Researcher: Let's start with the surface the binder covers. The target is a profilin from Agaricomycotina, possibly one domain of a longer protein. Profilins are best known as small actin-binding proteins. Here is its sequence.

Target: MSWQTYVDNNLVGSGKVSKAAIIGQSGGVWAASPGYNLSPAEQKAIVNAFTNPAETQANGVRLAGQKFFVLSVDVLTGQILGKKGADGCTIIKTKQAVLVTEYKAPIQHPESVPVVVSVADYLKSVNY

The binder is a 63-residue miniprotein, and this is the starting design.

Binder, starting design: LFGELFEEGVEIYRRYRGELSREELERIYRARAKERAKNMDSEDAEDFVESFIYAMREYIAAQ

The two are predicted to dock like this:
Amino acid sequence: MSWQTYVDNNLVGSGKVSKAAIIGQSGGVWAASPGYNLSPAEQKAIVNAFTNPAETQANGVRLAGQKFFVLSVDVLTGQILGKKGADGCTIIKTKQAVLVTEYKAPIQHPESVPVVVSVADYLKSVNY
Amino acid sequence: LFGELFEEGVEIYRRYRGELSREELERIYRARAKERAKNMDSEDAEDFVESFIYAMREYIAAQ
């Protein structure tokens, strides 16, 4: 029901996501897991990351002060996958928001991505 | 670029998965990542190489 419930239960509570935030594409953090602080500059960069995929892949993404190398930017699905050593991130754009998630080892992308996709698909289905 | 190296890694995997062991593939991946990172400082190069190796491990595990 609430945005914080999606973060706490559906994302972090799955056990496949270590930190998560939901950002409005028009600005603002709708919810974030405790202590997960995306700076205003990071939020703006995340929202704009799909506009120039080559630039995003060249520069990486910065989340709460940590740089992730970008594996891929898929503008058709609105999905960015990133790596930082054994850890990684999944960023998915919906109609009105962007889901920003991280995982830590021993969790891997094949385990984490489906969780984030499921939440993103639901939000898209209800026009969010 | 990291994404270009990842695409190369996927292509190498697809070409050689029936021929090379995982250990042989990882030696190739490490050599390729080190070459791409040769002009980075040592800390950034190490992060780049480690991130690529884990990215390929996760890709292969999903196949």

What does it sit on?

Modeller: Mostly a strand patch on the target, Phe69, Val70 and Leu71, with Lys83 and Lys84 alongside. Around that lie Gly85 and Ala86 in a loop, Tyr103, and the stretch from Gln108 to Pro110. The binder's helix 1 brings Phe2 and Phe6 to the greasy strand residues. Its helix 3 supplies Phe48, Ser51, Tyr54, Ala55, Glu58 and Ala62. All of this is computed: the structures are models, and each verdict on binding reflects how a structure prediction model scores that variant's interface, not a measurement.

Researcher: Take the starting design as the reference, then. Binder Ser51, on helix 3, packs against the target's Phe69 and Lys83, and its side chain hydrogen-bonds to the backbone of Gly85. Is the interaction with the target likely to be reinforced by the mutation S51E?

Modeller: No, it is likely undermined, and by a large margin. The model gives no reliable placement for Glu51, so its new contacts can't be read. Glutamate is larger than serine and charged, and the spot may have little room for it. The reference stays.

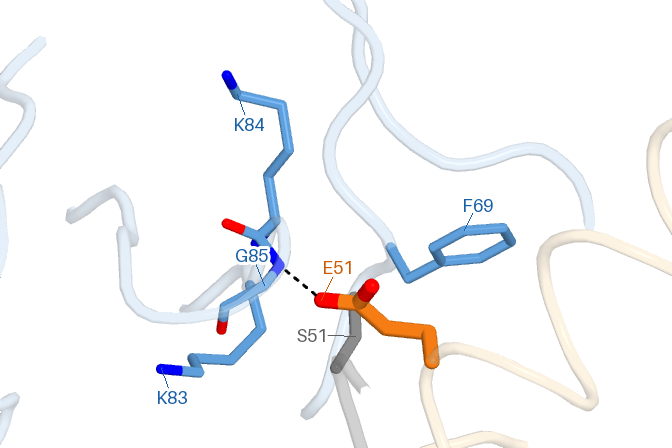
Close-up of S51E, with the old side chain in gray, the new one in orange and the target's Phe69, Lys83, Lys84 and Gly85 in blue. Throughout, dashed lines are the polar contacts of just the one model drawn; the text follows the consensus of the predictions, so the two can differ.

Researcher: Further along helix 3, binder Glu58 forms a salt bridge with the target's Lys83, hydrogen-bonds to Tyr103 and to the backbone of His109, and packs on Gln108. True or false: E58R would boost the binder's predicted affinity for the target.

Modeller: False; predicted affinity goes down, steeply. Arg58 has no dependable position in the model. The charge is reversed, so a positive side chain now faces a positive lysine, which probably costs the design its salt bridge. The reference is unchanged.

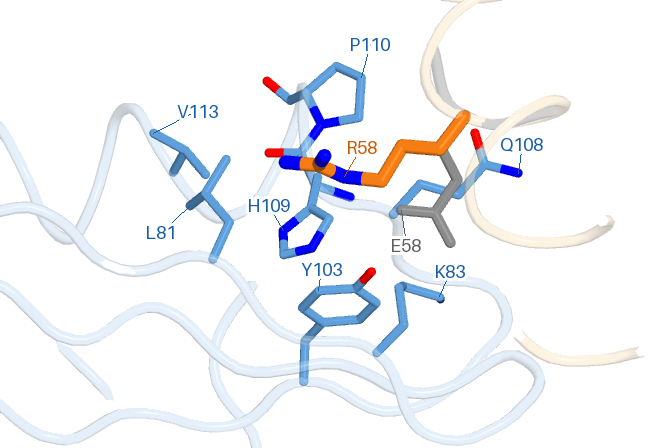
Close-up of E58R, laid onto the earlier design's pose, with the target's Leu81, Lys83, Tyr103, Gln108, His109, Pro110 and Val113.

Researcher: On helix 1, binder Phe6 rests against the target's Leu71. Does F6W strengthen the predicted binding?

Modeller: No, binding is expected to stay about the same. Trp6 still packs on Leu71. Elsewhere, binder Asp47 gains contact with the target's Phe69 while binder Ala55 loses Leu71. One large aromatic replaces another, which may be why so little changes. The reference stands.

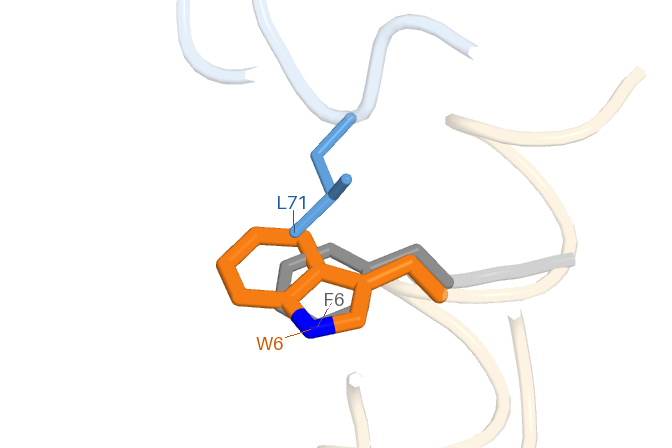
Close-up of F6W, with the target's Leu71.

Researcher: In the reference, that Asp47 on helix 3 makes only marginal contact with the target's Phe69. Is the interaction with the target likely to be reinforced by D47E?

Modeller: Yes, likely reinforced, and plainly so. Glu47 packs on the target's Phe69 and Lys84 and forms a salt bridge with Lys84. The negative charge is the same, but the side chain is longer, which probably lets it reach the lysine. The design with D47E becomes the reference.

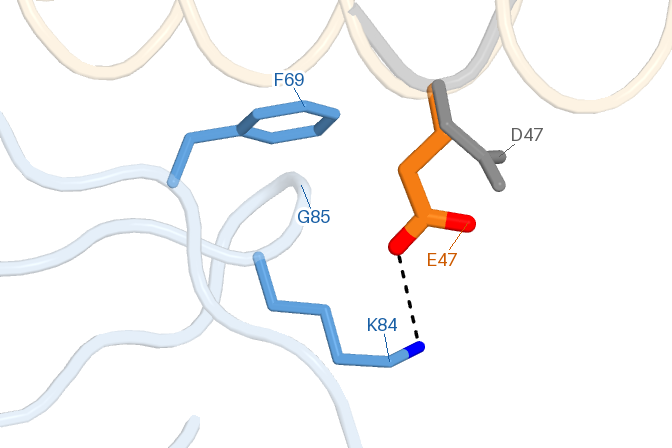
Close-up of D47E, with the target's Phe69, Lys84 and Gly85.

Researcher: Back to binder Ser51, which still touches the target's Phe69 and Lys83 and bonds to the backbone of Gly85. True or false: S51P would boost the predicted affinity.

Modeller: False; predicted affinity drops a long way. Pro51 can't be placed with any confidence. Proline has no hydroxyl to replace serine's hydrogen bond, and it fits poorly within a helix, so either could contribute. The D47E design remains the reference.

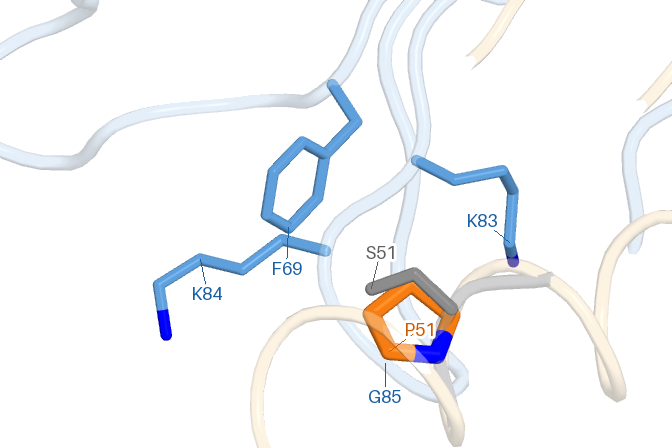
Close-up of S51P, laid onto the earlier design's pose, with the target's Phe69, Lys83, Lys84 and Gly85.

Researcher: Now the new Glu47, with its salt bridge to the target's Lys84 and its packing on Phe69 and Lys84. Does E47W strengthen the predicted binding?

Modeller: No, binding is predicted to get weaker. Trp47 packs on the target's Lys84 and Gly85 but no longer on Phe69. An uncharged ring can't form the salt bridge, and that loss is the likely reason. Glu47 stays in the reference.

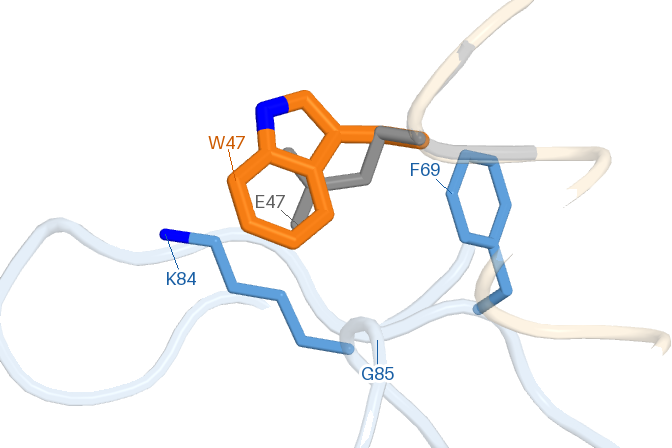
Close-up of E47W, with the target's Phe69, Lys84 and Gly85.

Researcher: Binder Phe6 again, packed on the target's Leu71. Is the interaction likely to be reinforced by F6L?

Modeller: No, likely undermined. Leu6 still packs on Leu71, but binder Ala62, over on helix 3, loses its contact with the target's Pro110. Leucine is smaller than phenylalanine and may fill the space less well, though that is a tentative reading. The reference keeps Phe6.

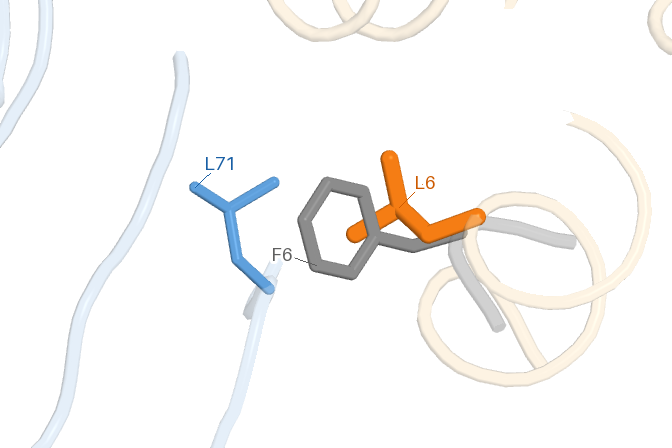
Close-up of F6L, with the target's Leu71.

Researcher: And binder Glu58, with its salt bridge to the target's Lys83, its hydrogen bonds to Tyr103 and the His109 backbone, and its packing on Gln108? True or false: E58L would boost the predicted affinity.

Modeller: False; predicted affinity falls sharply. The model offers no trustworthy position for Leu58. Leucine is close to glutamate in size but has neither charge nor hydrogen-bonding groups in its side chain, so the polar contacts can't be replaced. The reference is unchanged.

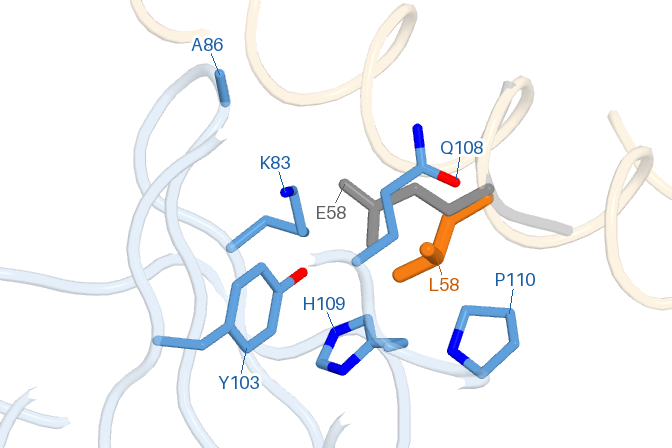
Close-up of E58L, laid onto the earlier design's pose, with the target's Lys83, Ala86, Tyr103, Gln108, His109 and Pro110.

Researcher: Binder Phe6 could also take a branched side chain against the target's Leu71. Does F6I strengthen the predicted binding?

Modeller: No, it is expected to stay about the same. Ile6 keeps the contact with Leu71. It is another greasy side chain on a greasy neighbour, but the contacts don't explain why isoleucine holds level here when leucine does not. The reference stays.

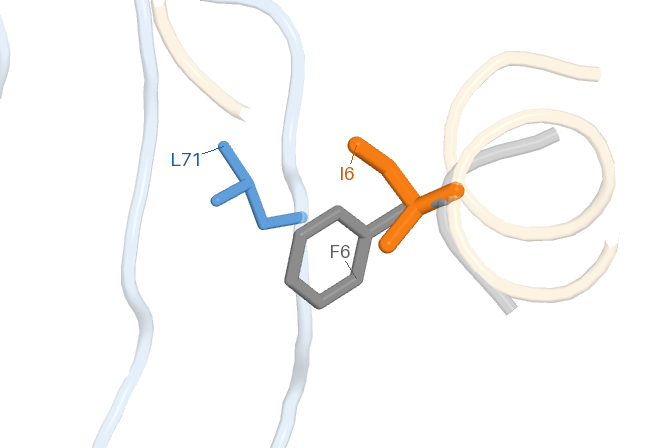
Close-up of F6I, with the target's Leu71.

Researcher: If leucine can't replace binder Glu58, perhaps an aromatic can. The contacts at stake are the same: the target's Lys83, Tyr103, Gln108 and the His109 backbone. Is the interaction likely to be reinforced by E58F?

Modeller: No, likely undermined, again by a wide margin. Phe58 has no clear placement either. Like leucine, it can't form a salt bridge with the lysine, which is the probable cause. Glu58 stays.

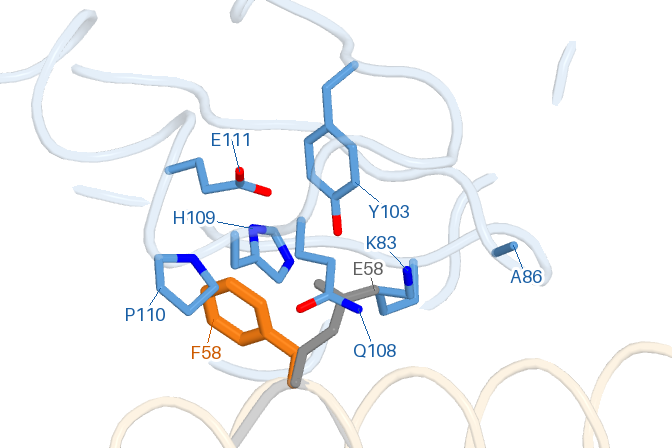
Close-up of E58F, laid onto the earlier design's pose, with the target's Lys83, Ala86, Tyr103, Gln108, His109, Pro110 and Glu111.

Researcher: Near the end of helix 3, binder Ala62 packs on the target's Pro110. True or false: A62L would boost the predicted affinity.

Modeller: False; predicted affinity goes down. Leu62 touches the same proline, so the contacts don't account for the loss. The bulkier side chain may simply fit less well. The reference keeps Ala62.

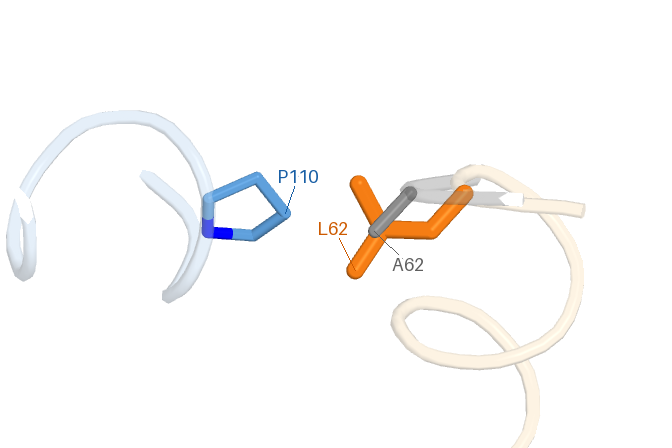
Close-up of A62L, with the target's Pro110.

Researcher: Binder Ile12, on helix 1, has no steady contact with the target. Does I12L strengthen the predicted binding?

Modeller: No, binding is predicted to stay about the same. Leu12 doesn't reach the target either, and the two side chains are alike in size and greasiness, so a flat result is unsurprising. The reference is unchanged.

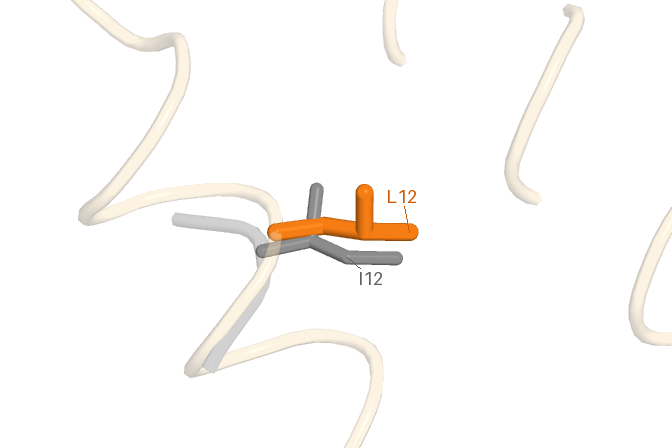
Close-up of I12L, where no target residue is near enough to be drawn.

Researcher: Threonine keeps serine's hydroxyl and adds a methyl group. With binder Ser51 on the target's Phe69 and Lys83 and bonded to the Gly85 backbone, is the interaction likely to be reinforced by S51T?

Modeller: No, likely undermined, and heavily. Yet Thr51 keeps every one of those contacts, including the hydrogen bond, so they don't explain the drop. Perhaps even one added methyl is too much here, but that is a guess from size alone. Ser51 stays.

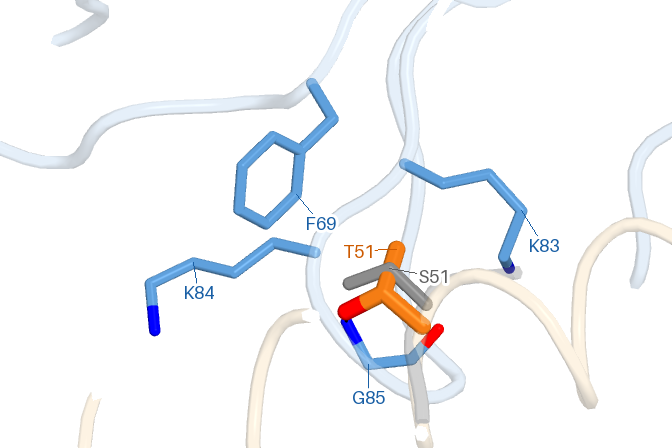
Close-up of S51T, with the target's Phe69, Lys83, Lys84 and Gly85.

Researcher: Binder Phe48, on helix 3, packs on the target's Phe69. True or false: F48Q would boost the predicted affinity.

Modeller: False; predicted affinity goes down. Gln48 still packs on Phe69, and binder Phe2 picks up the target's Val70. A polar side chain is probably a poorer partner for an aromatic ring than phenylalanine is. The reference holds.

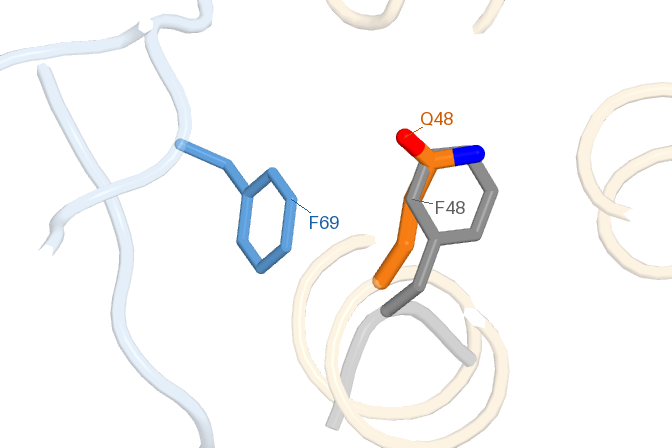
Close-up of F48Q, with the target's Phe69.

Researcher: Then binder Phe2, at the start of helix 1. In the reference it packs on the target's Phe69, Leu71 and Lys83. Does F2L strengthen the predicted binding?

Modeller: Yes, it is predicted to strengthen binding, by a large margin. Leu2 keeps those three contacts and adds Val70, while binder Ser51 loses its packing on Phe69. The smaller, flexible leucine may settle better among the target's greasy side chains. The design with both D47E and F2L is the new reference.

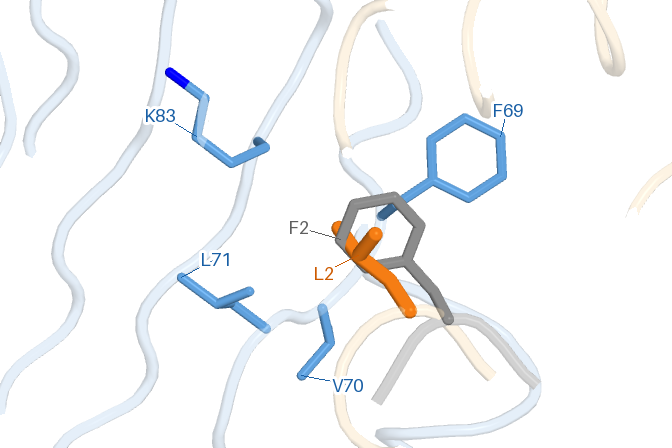
Close-up of F2L, with the target's Phe69, Val70, Leu71 and Lys83.

Researcher: Leu2 now packs on the target's Phe69, Val70, Leu71 and Lys83. Is the interaction likely to be reinforced by L2W?

Modeller: No, likely undermined, by a large margin. Trp2 keeps the three strand residues and its side chain gains a hydrogen bond to the backbone of Val70, but it loses Lys83. Around it, binder Gly3 loses its backbone-to-backbone hydrogen bond with Val70, Phe6 loses Leu71, and Ser51 trades Lys83 for Phe69. The bulk of tryptophan probably disturbs its neighbours. Leu2 stays.

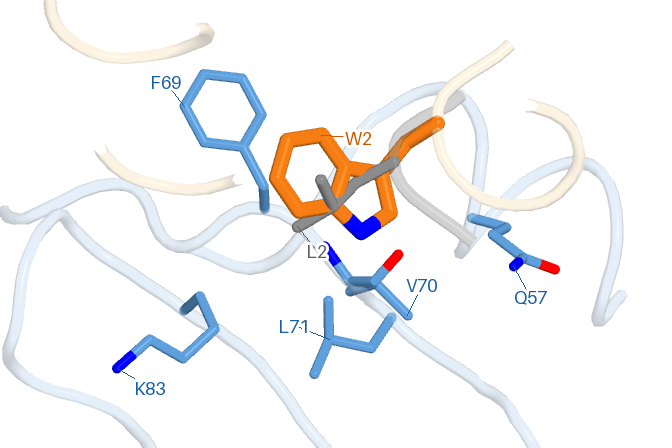
Close-up of L2W, with the target's Gln57, Phe69, Val70, Leu71 and Lys83.

Researcher: Binder Asp44, on helix 3, only grazes the target's Phe69. True or false: D44E would boost the predicted affinity.

Modeller: False; predicted affinity stays level. Glu44 does pack on Phe69 and form a salt bridge with the target's Lys67, its longer side chain probably helping it reach. The contacts don't show why this brings no gain. The reference keeps Asp44.

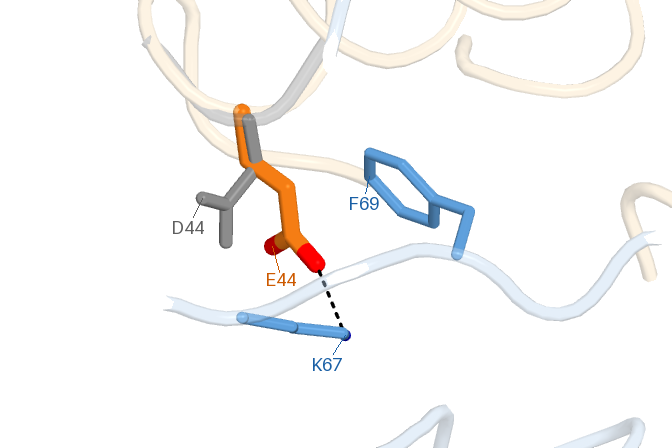
Close-up of D44E, with the target's Lys67 and Phe69.

Researcher: So which design comes out on top?

Modeller: The one carrying D47E and F2L, predicted to bind far better than the starting design.

Binder, best design: LLGELFEEGVEIYRRYRGELSREELERIYRARAKERAKNMDSEDAEEFVESFIYAMREYIAAQ

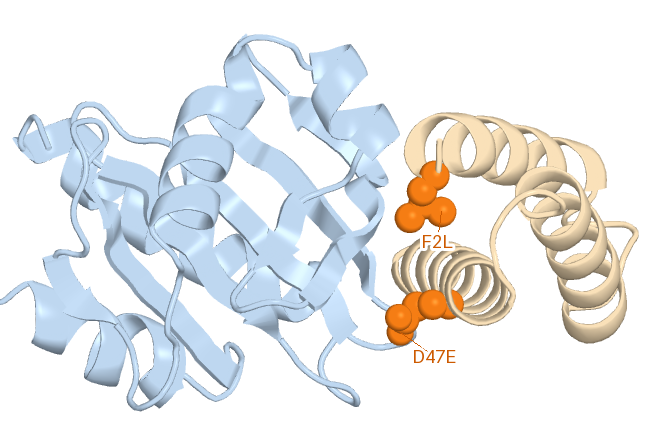
The whole complex, with the target in pale blue, the binder in pale orange and the changed side chains, Leu2 and Glu47, as orange spheres.

Researcher: What does this target want from a binder?

Modeller: The predictions favor a greasy patch flanked by well-placed negative charge. At position 2, against Phe69, Val70 and Leu71, they favor leucine over phenylalanine, and tryptophan fares badly. Position 6, on Leu71, accepts phenylalanine, tryptophan or isoleucine, but leucine costs something. Position 48 does better with phenylalanine than glutamine against Phe69.

Researcher: And the polar positions?

Modeller: Position 58 wants glutamate, for Lys83, Tyr103 and the His109 backbone; arginine, leucine and phenylalanine all lose heavily. Position 47 also favors glutamate, which reaches Lys84 where aspartate does not. A new salt bridge is no guarantee, though, as the one to Lys67 from position 44 shows. Position 51 should stay serine, since glutamate, proline and even threonine are strongly disfavored. Position 62, beside Pro110, prefers alanine to leucine. So the things to avoid are bulk at positions 2, 51 and 62, and the loss of negative charge opposite Lys83 and Lys84. Whether any of these designs really binds is still unknown.